The target is a DNA ligase LigA-related protein from Pseudomonadaceae, or possibly one domain of it. The site combines helices bearing aromatic, aliphatic and polar side chains with an acidic loop and a second loop that presents a tyrosine and an arginine.

Target sequence: MTVPTMTINGHDIQGMPIRLLFVRYLMASFLYYQLDEASPWSDHEYDAACKRLYDEWGTFEHPHKVFADRDCLTAGSGYQIRYYPKITQSAALRWARGDT

The binder is an antibody Fv that starts as: VH: QVQLTESGPGLVAPSQSLSITCTVSGFSLTSYMIHWVRQPPGKGLEWLVVILKEGGAWYNSALKSRLSISKDNSKSQVFLKMNSLQTDDTAMYYCARFGDENYWGQGTTLTVSS VL: DIELTQSPATLSVTPGDSVSLSCRASQSVTKVLHWYQQKSHESPRLLIKYASRRVSGIPSRFSGSGSGTDFTLSINSVETEDFGMYFCQQTSGYPYTFGGGTKLEIK

Predicted complex (target, then binder):
Amino acid sequence: MTVPTMTINGHDIQGMPIRLLFVRYLMASFLYYQLDEASPWSDHEYDAACKRLYDEWGTFEHPHKVFADRDCLTAGSGYQIRYYPKITQSAALRWARGDT
Amino acid sequence: QVQLTESGPGLVAPSQSLSITCTVSGFSLTSYMIHWVRQPPGKGLEWLVVILKEGGAWYNSALKSRLSISKDNSKSQVFLKMNSLQTDDTAMYYCARFGDENYWGQGTTLTVSS
Amino acid sequence: DIELTQSPATLSVTPGDSVSLSCRASQSVTKVLHWYQQKSHESPRLLIKYASRRVSGIPSRFSGSGSGTDFTLSINSVETEDFGMYFCQQTSGYPYTFGGGTKLEIK
């Protein structure tokens, strides 16, 4: 049985694996709040991601959770993140240019 | 049309406080961050502070004890205050919007002299 | 803080020469590095953003390259209006920081 090639819909906020959603949340927050730029997510998608991550915060682990916390996920939350891992920054720039 | 304009006192005595205003037009302060950057005569640029879309701020740690920033979104104004001025605070002070499009004010000169 | 070191401090050239200006970061900034030109008594003017993306209206003789810690601004065939100061800036982390600058002057 071969592992199927999967295309992750980066706009499917509710269907995306929660760990991937968290990584995209950091990427979008970097674009919005560090760089003052548009991200591929709309404001509604960003807010929906924050809500899902808030509700599911205790259900997953990720090495980069230390840079955010549950309080960061309330309205306007991404503005308090002070550090973004370099891999997150590179991925965010590729995502913003349409490189996935 | 996006525009930023600084205004300030020009000349201030040592130990006093600076208060300078950045007035913006063509965009909302609720949608964009505003930065302050200074440049001593003949020298490089030093980033001072950003006021965030939601009104929080991140300060240059070397100056944090002397700086404060605030804004009035309805007046499209950002206010920078610096206390305990010394002669090495003499510089051109700029407000700027970075990001997708990059805008700087023309700057306002502060001279700190007895 | 991420320190940016620019070299050389001064480049003396004749119009028509091609030059390269260096910016080195004390830690990786990925591609989140920008180049500015500043002429006497003027505000900085953004030339290149994200290491290599030329801003609309900037002449094609300006180009940028690099990633991580080592970045280059290149000017192919310097024109008289290009003389002035050049600064790099990183926005990868707070505080934002600028390089000390390279002065491009007429020989």
């Amino acid at each position: 049985m071969t592992v199927p090639t999967m295309t992750i819909n980066g706009h499917d906020i509710q269907g995306m694996p929660i760990r991937l959603l968290f990584v995209r949340y950091l990427m979008a927050s970097f674009l919005y709040y560090q760089l003052d730029e548009a991200s591929p997510w709309s404001d509604h998608e960003y807010d929906a991601a924050c809500k899902r991550l808030y509700d599911e915060w205790g259900t997953f682990e990720h090495p980069h959770k230390v840079f955010a916390d549950r309080d960061c996920l309330t309205a306007g939350s991404g503005y308090q993140i002070r550090y973004y891992p370099k891999i997150t920054q590179s991925a965010a720039l590729r995502w913003a240019r349409g490189d996935t | 049309q996006v525009q930023l304009t600084e205004s300030g006192p020009g000349l201030v005595a040592p130990s006093q406080s600076l208060s300078i205003t950045c007035t913006v037009s063509g965009f909302s302060l609720t949608s964009y961050m505003i930065h302050w950057v200074r440049q001593p005569p003949g020298k490089g640029l030093e980033w001072l502070v950003v006021i965030l879309k939601e009104g929080g701020a991140w300060y240059n740690s070397a100056l944090k004890s002397r700086l404060s920033i605030s804004k009035d979104n309805s007046k499209s104004q950002v206010f920078l205050k610096m206390n305990s001025l010394q002669t090495d605070d003499t510089a051109m002070y700029y407000c700027a919007r970075f990001g997708d499009e990059n805008y700087w004010g023309q700057g306002t000169t502060l001279t700190v002299s007895s | 803080d991420i320190e940016l070191t620019q070299s050389p401090a001064t480049l003396s050239v004749t119009p028509g020469d091609s030059v390269s200006l260096s910016c080195r970061a004390s830690q990786s900034v990925t591609k989140v590095l920008h180049w500015y030109q500043q002429k006497s008594h003027e505000s900085p003017r953004l030339l290149i953003k994200y290491a290599s993306r030329r801003v609309s209206g900037i002449p094609s003789r300006f180009s940028g390259s690099g990633s991580g810690t080592d970045f280059t601004l290149s000017i192919n065939s310097v024109e008289t209006e290009d003389f002035g100061m050049y600064f790099c800036q990183q926005t990868s982390g707070y505080p934002y920081t600028f390089g000390g600058g390279t002065k491009l002057e007429i020989k």

All structures and outcomes here are computed, and none has been confirmed by experiment. Binder residues carry H: or L: for the heavy or light chain, target residues have no prefix, and numbering is sequential along each chain.

At the start, H:Y32, H:M33 and H:K53 gather around D36 in the acidic loop, while H:L52, H:E54 and H:W58 meet the loop holding Y79, Q80 and R82. The light chain reaches E37 and helical residues including Q34, L35, K86, Q89 and L93. Each round is built on, and compared with, the best design so far.

What happens when H:Y32L and H:G56H are made together? The design ranks better. Glycine had no steady contact, whereas histidine lies against Y79 and hydrogen-bonds to it. The leucine largely withdraws from D36, which gains a salt bridge with H:R97 and backbone hydrogen bonds to H:R97 and H:D100. Either change could explain the gain, and both substitutions are carried forward.

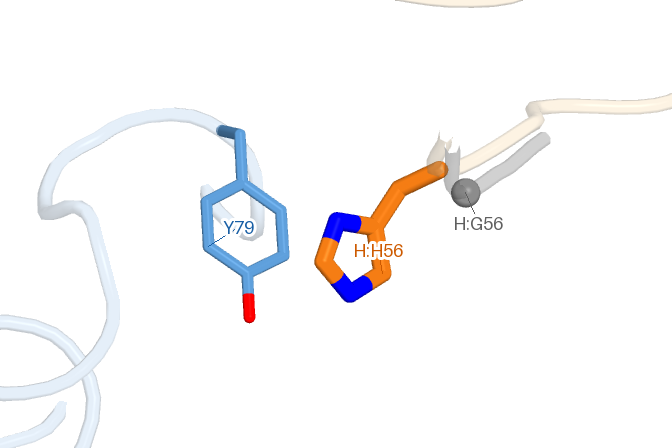
H:G56H beside Y79, with the old side chain in gray, the new one in orange and target residues in blue, as in all close-ups. Only one of the repeated predictions is pictured each time, with dashes for its possible hydrogen bonds; the text goes by what most predictions agree on, which may be fewer bonds.

How does the design fare with L:S28A and L:Y50N? It comes out behind in the prediction. The tyrosine rested on L35, E37 and L93 and hydrogen-bonded to E37, but the shorter asparagine holds none of them steadily. The backbone hydrogen bond from L:28 to K86 also goes. New contacts from L:T30 to Q89 and L:V32 to L35 apparently cannot compensate.

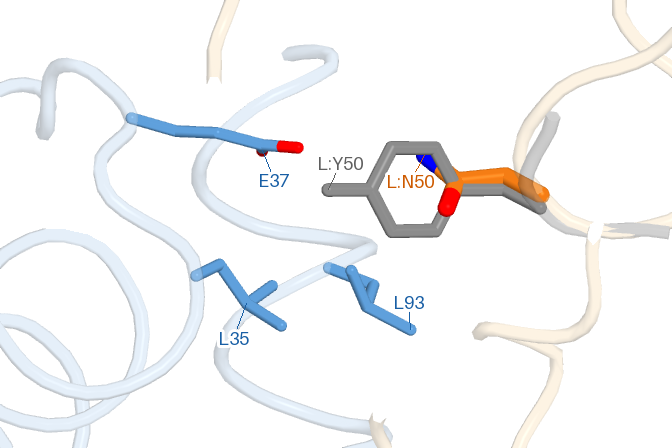
L:Y50N with target residues L35, E37 and L93.

What do H:W58N and L:V32F do? They are predicted to diminish binding greatly. Tryptophan covered Q80 and R82 and hydrogen-bonded to the Y79 backbone, while asparagine offers only a hydrogen bond to R82. Phenylalanine presses against F30, L35, Q89 and L93, which valine merely grazed, and L:Y50 loses its contact with L35. Lost tryptophan surface or crowding by the new ring could be responsible.

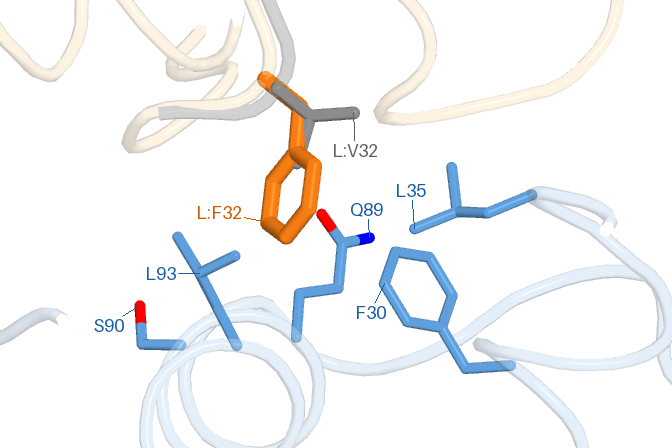
L:V32F among F30, L35, Q89, S90 and L93.

What about H:H56M with L:S92Y? This variant ranks far worse. It has no reliable predicted pose, so its contacts cannot explain the result. Beforehand, the histidine hydrogen-bonded to Y79 and the serine to K86 and Q89. Methionine is a poor hydrogen-bond partner, and tyrosine may be too large for the serine's place.

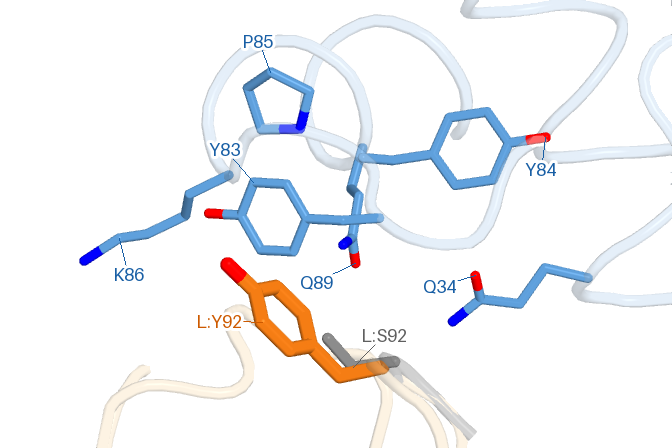
L:S92Y with Q34, Y83, Y84, P85, K86 and Q89.

How do the arginines of L:K31R and L:Y50R perform? Together they are predicted to be harmful. Position L:31 only brushes L93 with either side chain. L:R50 forms a salt bridge with E37 and still meets L93, but lacks the tyrosine's contact with L35, and H:H56 loses its hydrogen bond to Y79. Pairing charges may be a poor exchange for a ring on this partly hydrophobic patch.

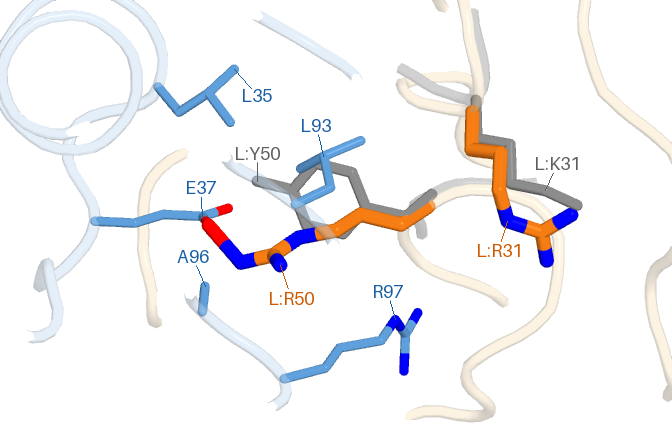
L:Y50R and L:K31R with L35, E37, L93, A96 and R97.

Where does L:S28A land when paired with L:V32N? The pair ranks worse. This time alanine keeps the backbone hydrogen bond to K86. Asparagine trades valine's light touch on a largely hydrophobic patch for a hydrogen bond to Q89, and the bond between H:H56 and Y79 disappears. Placing an amide near F30, L35 and L93 may cost more than its hydrogen bond returns.

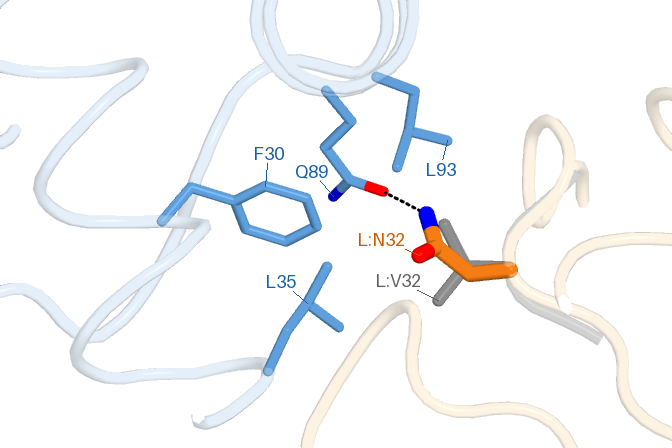
L:V32N near F30, L35, Q89 and L93.

What follows from H:W58D and L:S92T? Binding is predicted to diminish. Aspartate makes a salt bridge with R82 but gives up the tryptophan's contacts with Y79 and Q80. Threonine still hydrogen-bonds to Q89, yet loses the serine's bond to K86 and its backbone bond to Q89. Even an added methyl group may disturb this polar network, although the two effects cannot be separated.

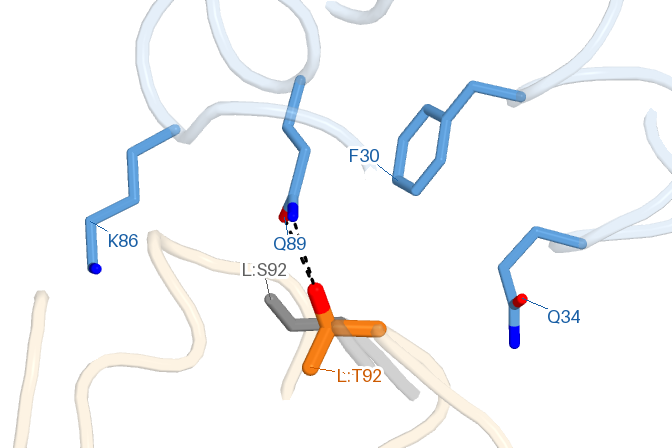
L:S92T with F30, Q34, K86 and Q89.

What if H:H56G accompanies H:W58R? The variant comes out far behind in the prediction. Returning to glycine removes the histidine's packing and hydrogen bond with Y79. Arginine only skims Y79 and does not replace the tryptophan's hold on Q80 and R82. Loosening both neighbors at once probably leaves this target loop poorly held.

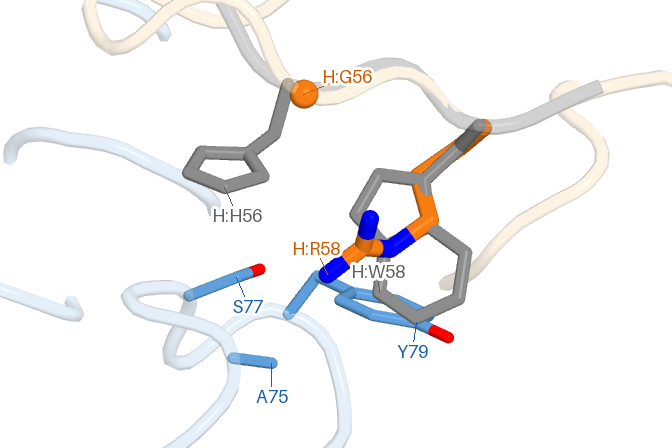
H:W58R and H:H56G with A75, S77 and Y79, the old binder laid onto the new pose.

How does H:W58N behave alongside L:Y94F? The combination is predicted to be harmless, ranking about the same, and is not carried forward. Asparagine again hydrogen-bonds to R82. Phenylalanine stays against Q34 but, lacking the hydroxyl, loses the bond to the Y33 backbone. The tryptophan thus looks replaceable, which points to L:V32F as the likelier cause of the earlier large drop with H:W58N.

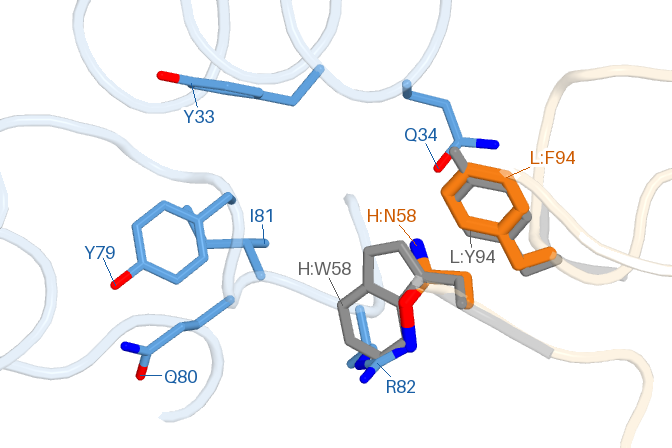
H:W58N and L:Y94F with Y33, Q34, Y79, Q80, I81 and R82.

What is the effect of H:G99Y and L:S92A? They are predicted to be very harmful. No dependable pose emerges, so only the old contacts offer clues. The glycine sat at the edge of L35, D36 and E37, where a ring may not fit, and alanine lacks the hydroxyl that serine offered to K86 and Q89.

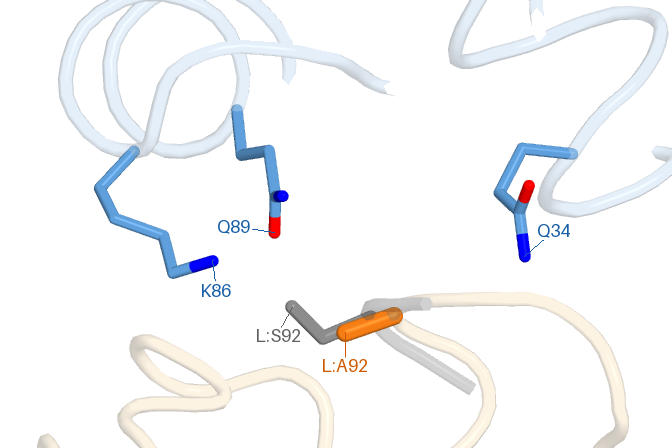
L:S92A beside Q34, K86 and Q89.

How do H:L32F and L:S28N compare with the best design so far? They rank worse. Asparagine retains the backbone bond to K86 and adds packing there. Phenylalanine, like leucine, hardly reaches D36, but the bonds from H:R97 and H:D100 to D36 are lost, salt bridge included. A ring at H:32 may hinder the heavy chain's third binding loop from settling against that aspartate.

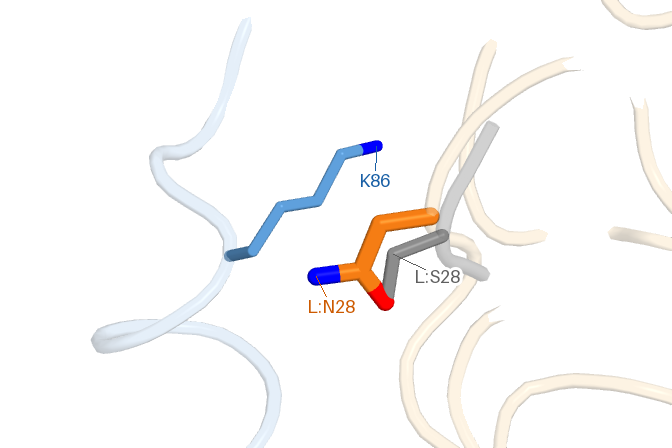
L:S28N next to K86.

What comes of H:L52F with H:G99F? The design ranks far worse. H:F52 adds Y33 to the leucine's contact with Y79, and H:F99 leans on L35, which glycine scarcely met. However, H:R97 and H:D100 lose their hydrogen bonds to the D36 backbone, and H:D100 comes away from E37. The added bulk seems to gain hydrophobic contact at the expense of more valuable polar bonds.

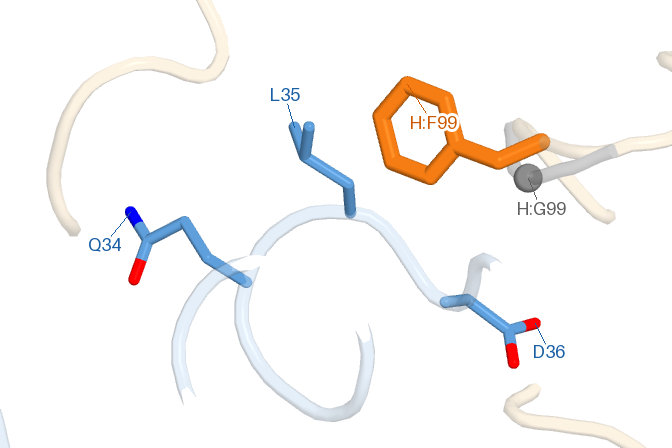
H:G99F with Q34, L35 and D36.

And the tyrosines of H:L32Y and L:S28Y? They are predicted to diminish binding sharply. L:Y28 lies against K86 without the serine's backbone hydrogen bond, H:Y32 stays marginal to D36, and the pose shifts. The bonds from H:R97 and H:D100 to D36 vanish, as they did with phenylalanine at H:32. They were also absent with the starting tyrosine, which suggests that leucine helps by leaving room.

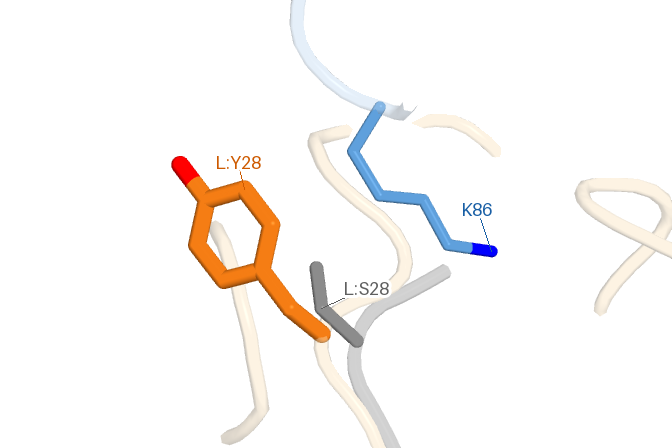
L:S28Y next to K86.

What does H:W58R do in company with L:T30V? The pair is predicted to boost binding, and both substitutions are carried forward. Arginine preserves the hydrogen bond to the Y79 backbone, though it gives up packing with Q80 and R82 and sits near the like charge of R82. Valine rests against K86 as threonine did. These contacts do not readily explain the gain. Arginine fared far worse alongside H:H56G, so it may need the histidine nearby, or the valine may supply the benefit.

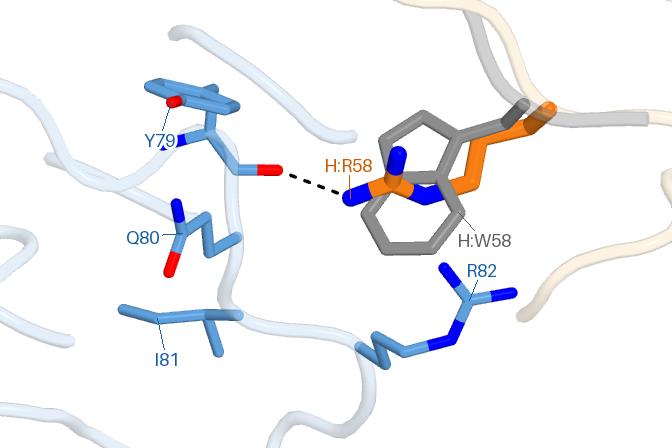
H:W58R with Y79, Q80, I81 and R82.

How does this design respond to H:L52P and H:R97D? It falls far behind in the prediction. The pose is too uncertain to read new contacts. The arginine had formed a salt bridge with D36 and a hydrogen bond to its backbone, and aspartate would be expected to repel that residue. The leucine only grazed Y33 and Y79, but proline could distort its loop.

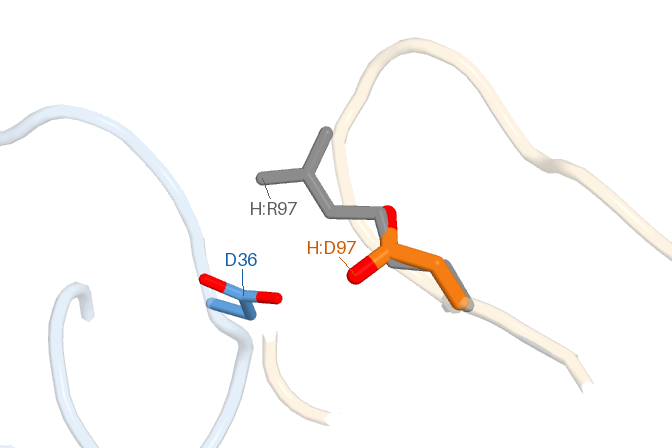
H:R97D beside D36, the variant laid onto the earlier design's pose.

The best design overall carries H:Y32L, H:G56H, H:W58R and L:T30V. It ranks far better than the start, and its interface is predicted with confidence.

Its sequence is: VH: QVQLTESGPGLVAPSQSLSITCTVSGFSLTSLMIHWVRQPPGKGLEWLVVILKEGHARYNSALKSRLSISKDNSKSQVFLKMNSLQTDDTAMYYCARFGDENYWGQGTTLTVSS VL: DIELTQSPATLSVTPGDSVSLSCRASQSVVKVLHWYQQKSHESPRLLIKYASRRVSGIPSRFSGSGSGTDFTLSINSVETEDFGMYFCQQTSGYPYTFGGGTKLEIK

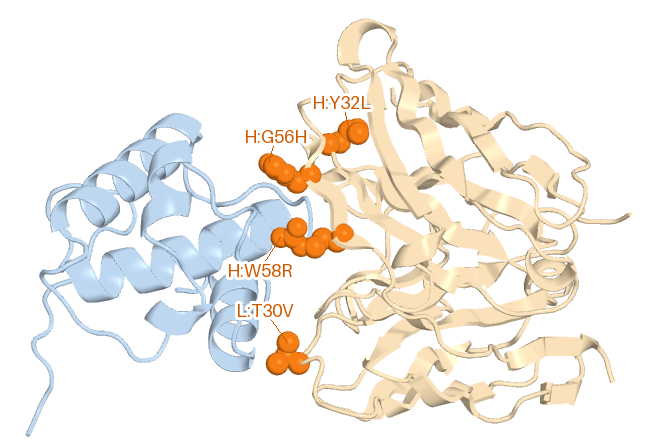
The whole final complex, with the target in pale blue, the binder in pale orange and side chains that differ from the start as orange spheres.

The predictions favor a binder that surrounds D36, with positive side chains at H:53 and H:97 and backbone hydrogen bonds from H:M33 and H:D100. This arrangement goes with leucine at H:32 and glycine at H:99. Against Y79, they favor histidine at H:56, while H:58 can accept tryptophan, asparagine or arginine, depending on the accompanying substitutions.

On the light chain, they favor tyrosine at L:50 across L35, E37 and L93, a small serine at L:92 bonding to K86 and Q89, and compact valines at L:30 and L:32. L:T91, L:Y94 and L:Y96 hold Q34.

Because substitutions came in pairs, the cautions are inferences: avoid rings at H:32, H:99 and L:32, an acidic residue at H:97, and replacements for L:Y50 or L:S92. In these predictions, extra packing or a new salt bridge does not pay when it comes with the loss of the established bonds to D36, K86 or Q89.